# A nanobody against Z DNA-binding protein

The target is Z DNA-binding protein from unclassified Tectiviridae, possibly a single domain of it.

Target sequence: MKKGSYVMQLEKARDYLSKSEYLVLRTISEFKERYGYAPTVQELSQQCFLSKSYVYEILRKLEKYGFVRSRTKTVIVIE

Starting nanobody, numbered sequentially along the chain: QVQLVESGGGLVQAGGSLRLSCAASGSTSSIFGTGWYRQAPGKQRELVAAIFSFGLITYADSVKGRFTLSRDNAKNTVYLQMNSLKPEDTAVYYCNVRASGSYWGQGTQVTVSS

Modelled complex:
């Protein structure tokens, strides 16, 4: 999916996600765009101003919904 | 590199208001988010509020409805408007910017007297 199309998909997803779920998902996308790689959970925790345990909880939900795929400590957004 | 200057702290009576400012300079185009933390004597530092580059704003439950975070992009400044202040809000308030790294202001004291 192209970058512009992906941002539009994220905006549509906002209606179906909690504020914190949207924050984490958007942060993954912005981090990858800026730095060229997927953030770790530690990096997400720091960038989102959220605890690591809460970030793990949110990532499980996002993966269940089909927005991300988690491998070890790495998060991959499904595009 | 990001440099931060905090201002607006002081002494105020309960029920009063203060406005904190966090002015950023340097490599500000890389800023992903700006947060305000506070730390009272003998307590752990806690997040009060955060604003993100894409417009989302979050608040701690203890300050919702009383504090308002806003941003002036032209001045690279984030404001924390604190209304209905309580003695429990007494703390040193720190601005924290998340960019390629994490950058902290020097802290500004807020004292709320009864």
């Amino acid at each position: 999916m192209k970058k512009g199309s992906y941002v539009m998909q994220l905006e549509k997803a906002r209606d179906y996600l909690s504020k914190s779920e949207y924050l984490v998902l958007r942060t993954i996308s912005e981090f990858k765009e800026r730095y060229g790689y997927a953030p770790t959970v530690q990096e997400l925790s720091q960038q989102c101003f959220l605890s690591k345990s809460y970030v793990y909880e949110i990532l499980r939900k996002l993966e269940k919904y089909g927005f991300v795929r988690s491998r070890t400590k790495t998060v991959i957004v499904i595009e | 590199q990001v440099q931060l200057v905090e201002s607006g702290g002081g002494l105020v009576q309960a029920g009063g208001s203060l406005r904190l400012s966090c002015a950023a300079s340097g490599s500000t185009s890389s800023i992903f988010g700006t947060g305000w933390y506070r730390q009272a004597p003998g307590k752990q530092r806690e997040l009060v509020a955060a604003i993100f580059s894409f417009g989302l704003i979050t608040y701690a439950d203890s300050v919702k409805g009383r504090f308002t975070l806003s941003r002036d992009n032209a001045k690279n400044t984030v404001y924390l408007q604190m209304n209905s202040l309580k003695p429990e809000d007494t703390a040193v308030y720190y601005c924290n910017v998340r960019a390629s790294g994490s950058y902290w202001g020097q802290g500004t004291q807020v004292t709320v007297s009864s």

All structures and outcomes here are computed predictions, and none is a measurement of binding.

## CDR1 and CDR2

Problem: What does F32H, in the nanobody's CDR1, do to the complex?

Solution: It is predicted to stabilize the complex greatly, and this mutant becomes the current lead. F32 rests against target T27, E30 and Q47. Histidine gives up the E30 contact, keeps the other two and adds a hydrogen bond to T27, while binder T58 now reaches target K19. A ring that can hydrogen-bond probably suits this polar patch better than a purely hydrophobic one.

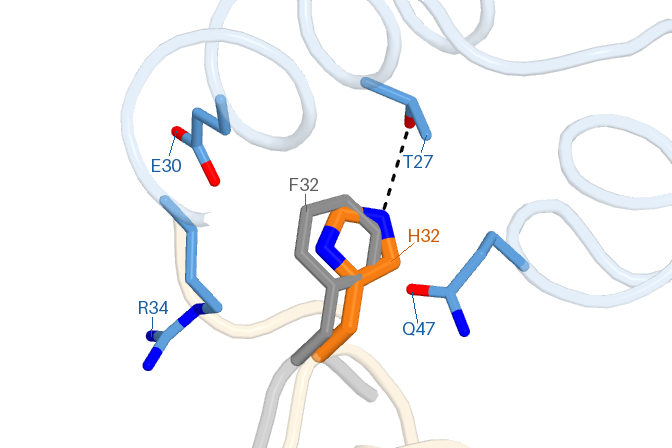
F32H with target T27, E30, R34 and Q47, showing the old side chain in gray, the new one in orange and the target's residues in blue. Dashes in these pictures mark polar contacts in a single prediction; the text goes by what most predictions agree on, which may be fewer bonds.

Problem: How does I57L, in CDR2, compare with the current lead?

Solution: It ranks far worse. I57 hydrogen-bonds to target K19 through its backbone, and the mutant cannot be placed reliably on the target. Leucine has the same backbone groups, so the contact alone does not explain the loss.

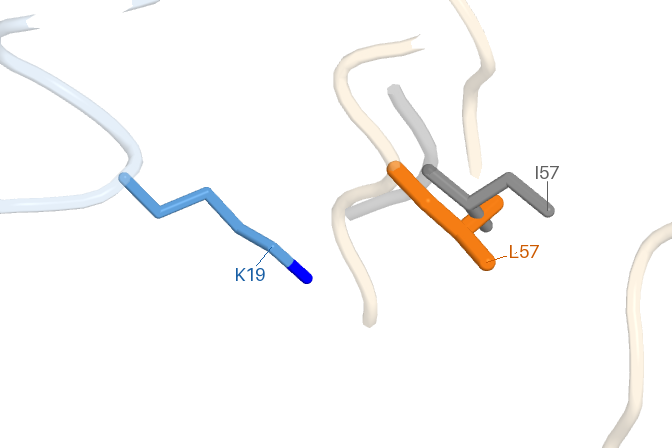
I57L overlaid on the earlier pose, with target K19.

Problem: What follows from T34D in CDR1?

Solution: The modelled interface deteriorates sharply, leaving no dependable binding arrangement. Binder T34 only grazes target F49, so its importance may lie in supporting the nanobody's local shape.

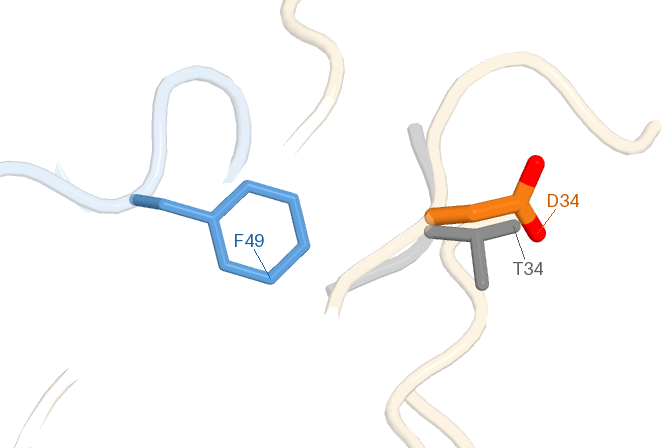
T34D overlaid on the earlier pose, with target F49.

Problem: What is the effect of L56V in CDR2?

Solution: The mutation is computed to be strongly unfavorable. L56 lies against target K19 and L23, whereas the valine mutant finds no convincing position. Valine is hydrophobic too, but may be too short to reach these helix residues.

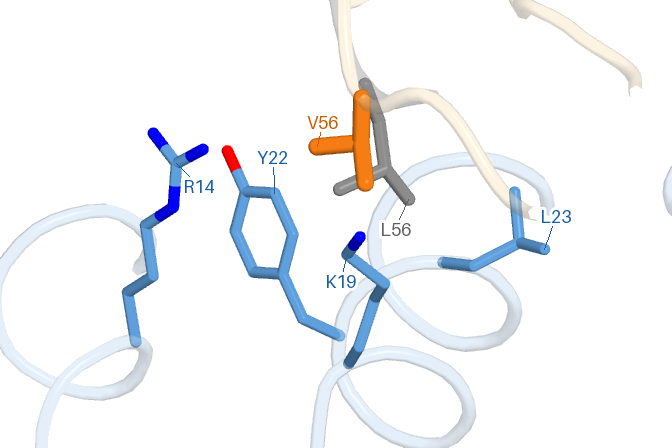
L56V overlaid on the earlier pose, with target R14, K19, Y22 and L23.

Problem: How does F54Y, also in CDR2, fare?

Solution: It is predicted to destabilize the complex severely. F54 nestles against target Y22, L23 and R26, and with tyrosine the placement becomes uncertain. The only addition is a hydroxyl, which suggests that this site tolerates polar groups poorly.

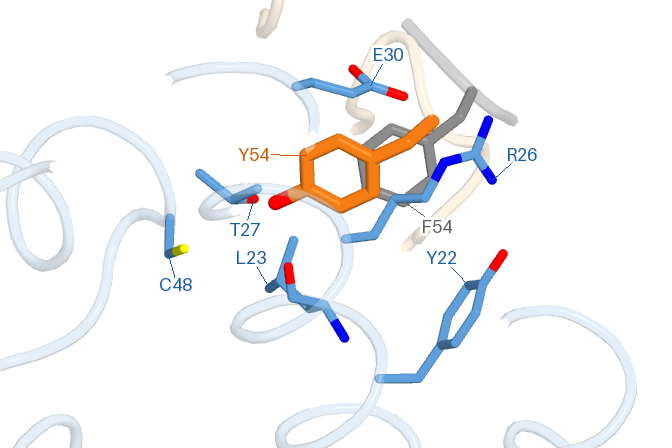
F54Y overlaid on the earlier pose, with target Y22, L23, R26, T27, E30 and C48.

Problem: What about F54E at the same position?

Solution: This mutant is expected to be a much weaker binder, and no reliable complex emerges. Glutamate could in principle pair with target R26, but it removes the ring that covers Y22 and L23. Nonpolar contact appears to matter more here than charge pairing.

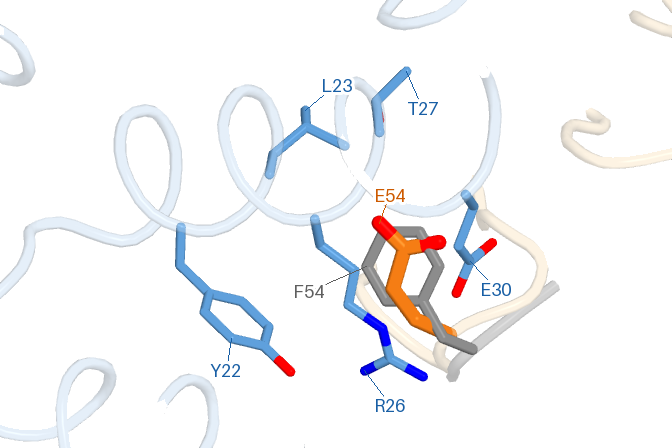
F54E overlaid on the earlier pose, with target Y22, L23, R26, T27 and E30.

## Around target Q46 and F49

Problem: What does R98K do in CDR3?

Solution: The modelled interface improves, and the current lead now carries F32H+R98K. R98 hydrogen-bonds to the backbone of target Q46 and presses against Q46 and F49. Lysine retains all of this, adding a hydrogen bond to the Q46 side chain and contact with Q47. Its slimmer tip may fit more easily while preserving the positive charge.

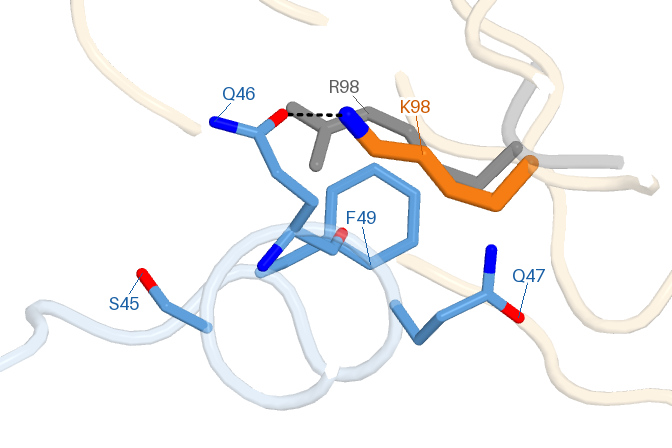
R98K with target S45, Q46, Q47 and F49.

Problem: How does G35F, in CDR1, rank?

Solution: Far worse than the current lead. Binder G35 makes only marginal contact with target F49, and the mutant has no well-defined position on the target. The space left by glycine may be needed to accommodate F49 or neighboring binder side chains.

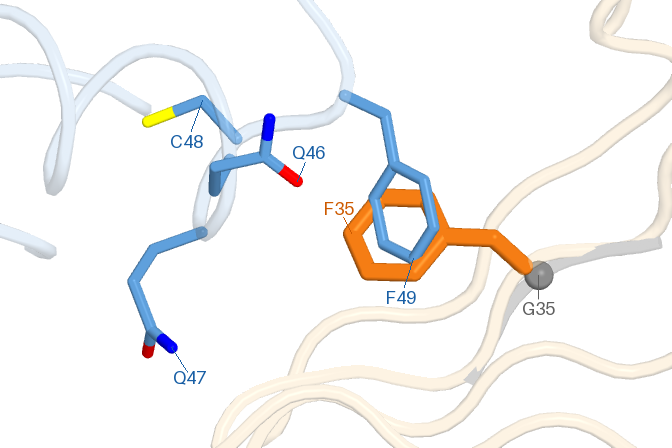
G35F overlaid on the earlier pose, with target Q46, Q47, C48 and F49.

Problem: What is the outcome of S102I in CDR3?

Solution: It is computed to be highly unfavorable. S102 just brushes target Q46, yet with isoleucine the complex cannot be modelled with confidence. So faint a contact leaves the result unexplained, though a bulkier residue could disturb the loop.

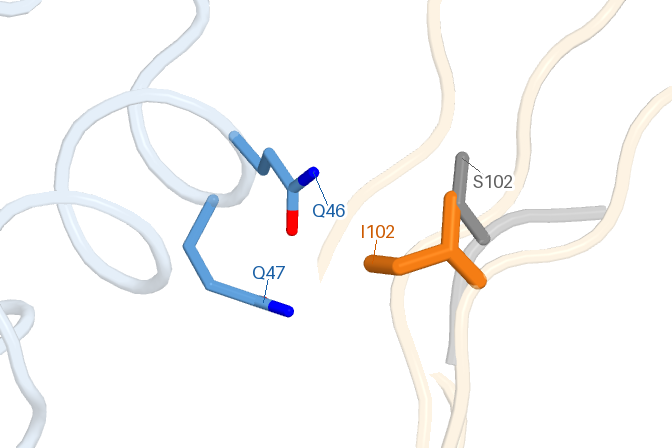
S102I with target Q46 and Q47.

Problem: How does the complex respond to T34L in CDR1?

Solution: The mutation is predicted to destabilize it heavily. Leucine might seem a natural partner for target F49, which threonine scarcely reaches, but no trustworthy arrangement results. Since both a charged and a hydrophobic replacement fare badly, threonine's compact, branched shape may be what counts.

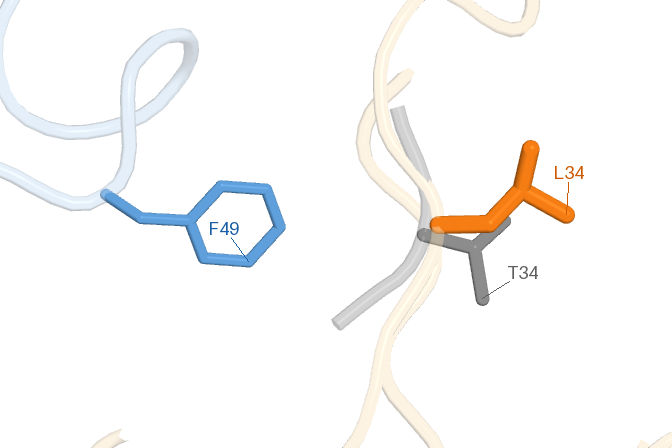
T34L overlaid on the earlier pose, with target F49.

## The CDR loops and the target's helices

Problem: What does F54Y do now that the current lead includes R98K?

Solution: It again ranks far worse. The fit of F54 against target Y22, L23 and R26 gives way to an uncertain placement, so the change in CDR3 does not make the hydroxyl acceptable.

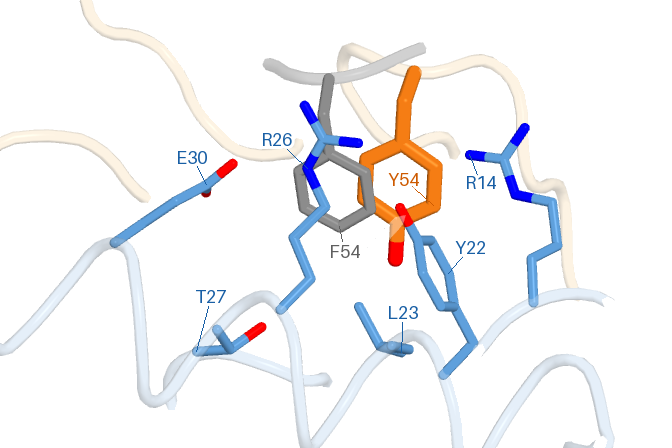
F54Y with target R14, Y22, L23, R26, T27 and E30.

Problem: What happens with T34N in CDR1?

Solution: The modelled interface deteriorates greatly. The nanobody shifts on the target, and N34 has no consistent partner in place of threonine's light touch on target F49. Even a neutral polar residue does not substitute, which fits a structural role for T34, although the contacts cannot confirm one.

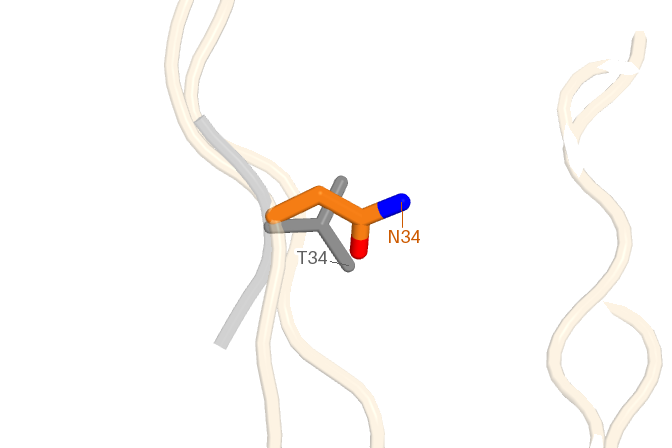
T34N, with the earlier binder overlaid on the new pose and no target residue near enough to draw.

Problem: What is the effect of S30Y in CDR1?

Solution: The mutant is expected to be a stronger binder and becomes the current lead, with S30Y+F32H+R98K. Both serine and tyrosine lie against target R34, so no new partner is gained. The broad ring probably offers the arginine more surface, perhaps with a cation–π interaction.

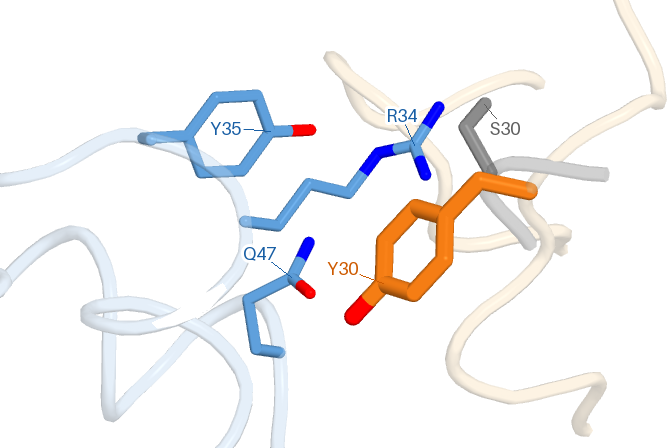
S30Y with target R34, Y35 and Q47.

## From target Q46 to L23 and F49

Problem: How does K98D, in CDR3, fare?

Solution: It is computed to be very unfavorable. In the current lead, K98 hydrogen-bonds to the backbone of target Q46 and lies along Q46, Q47 and F49, while the mutant has no credible placement. Aspartate is short and negative and cannot donate that bond, so it probably lacks what arginine and lysine both supply.

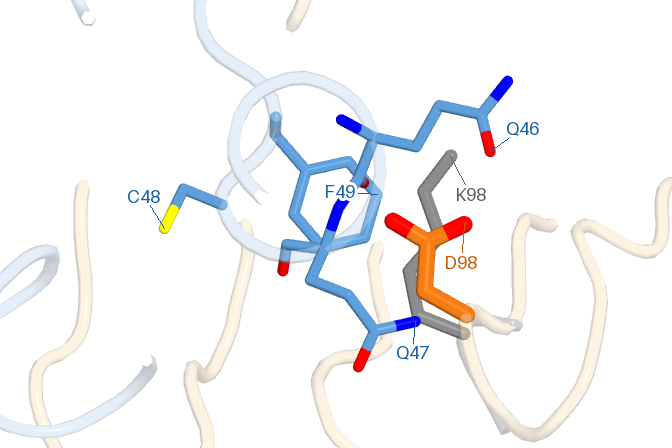
K98D overlaid on the earlier pose, with target Q46, Q47, C48 and F49.

Problem: What does F54E do in a lead that carries S30Y and R98K?

Solution: Once more, it is predicted to destabilize the complex greatly. No dependable arrangement forms without the ring against target Y22, L23 and R26, suggesting that gains elsewhere cannot replace this nonpolar contact.

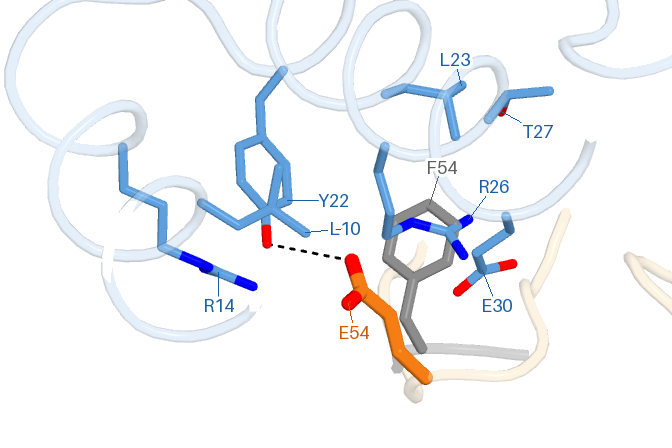
F54E with target L10, R14, Y22, L23, R26, T27 and E30.

Problem: How does F52L, in CDR2, compare?

Solution: It ranks far worse, with the nanobody's position left in doubt. F52 bridges target L23, C48 and F49, spanning helix and loop residues. Leucine remains hydrophobic but probably lacks the breadth and flat face to cover all three.

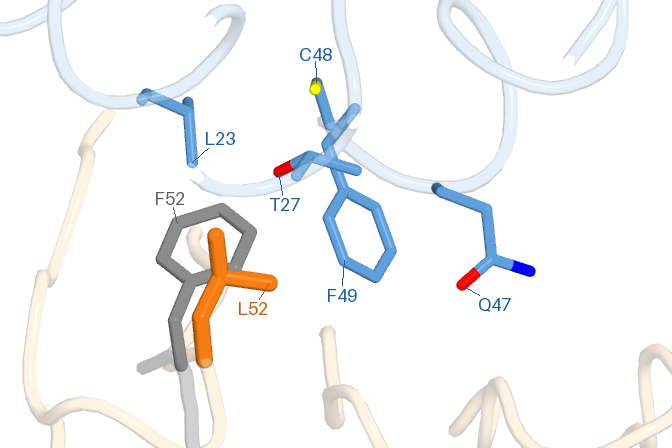
F52L overlaid on the earlier pose, with target L23, T27, Q47, C48 and F49.

Problem: What follows from G35L in CDR1?

Solution: This mutant is expected to be a far weaker binder. Glycine hardly meets target F49, but leucine, like phenylalanine, yields no reliable complex. Both results point to a lack of room for a large side chain.

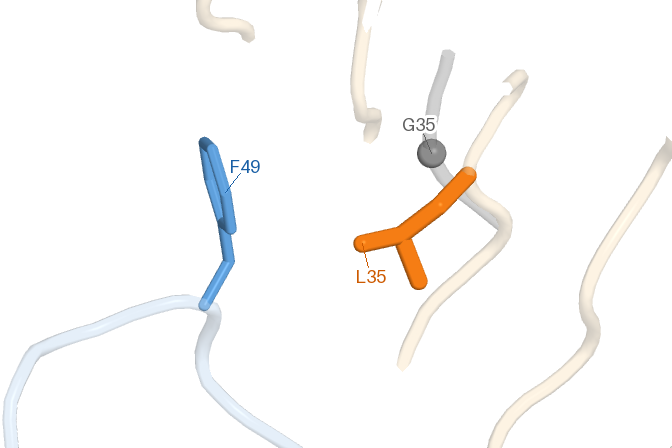
G35L overlaid on the earlier pose, with target F49.

## The whole interface

The best design overall is S30Y+F32H+R98K. It ranks far better than the starting nanobody, and its interface is predicted with confidence.

Final sequence: QVQLVESGGGLVQAGGSLRLSCAASGSTSYIHGTGWYRQAPGKQRELVAAIFSFGLITYADSVKGRFTLSRDNAKNTVYLQMNSLKPEDTAVYYCNVKASGSYWGQGTQVTVSS

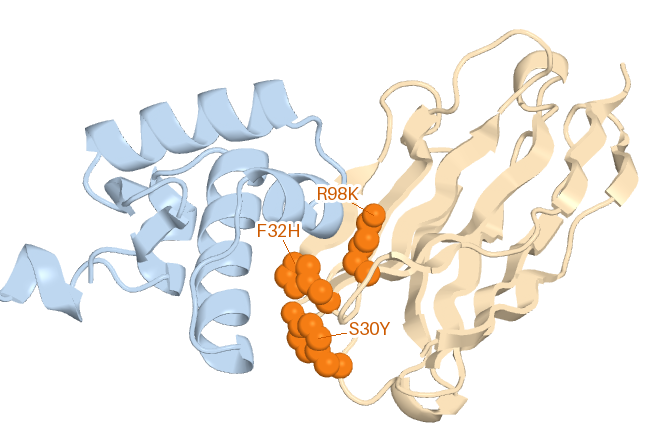
The final complex, with the target in pale blue, the binder in pale orange and the side chains that differ from the start as orange spheres.

The predictions favor a binder that encloses target F49 and covers the hydrophobic surface around L23. Binder Y37, L47, A50, F52, N96 and K98 surround F49, while F52, F54 and L56 share L23. Phenylalanine is preferred at binder positions 52 and 54, and leucine at 56. Beside them, binder S53 hydrogen-bonds to target E30, and the I57 backbone and T58 engage target K19.

At the polar parts of the site, the models favor histidine at binder position 32 to hydrogen-bond with target T27, and tyrosine at 30 to lie against target R34. Position 98 suits a long, positive hydrogen-bond donor for the target Q46 backbone, with lysine ahead of arginine. The backbone of binder A99 adds a bond to target Q47.

The predictions disfavor smaller side chains at binder positions 52 and 56, a hydroxyl or acid at 54, an acid at 98 and bulk at 35. They also favor keeping binder T34, I57 and S102, whose tested replacements all rank far worse although these side chains make little direct contact with the target.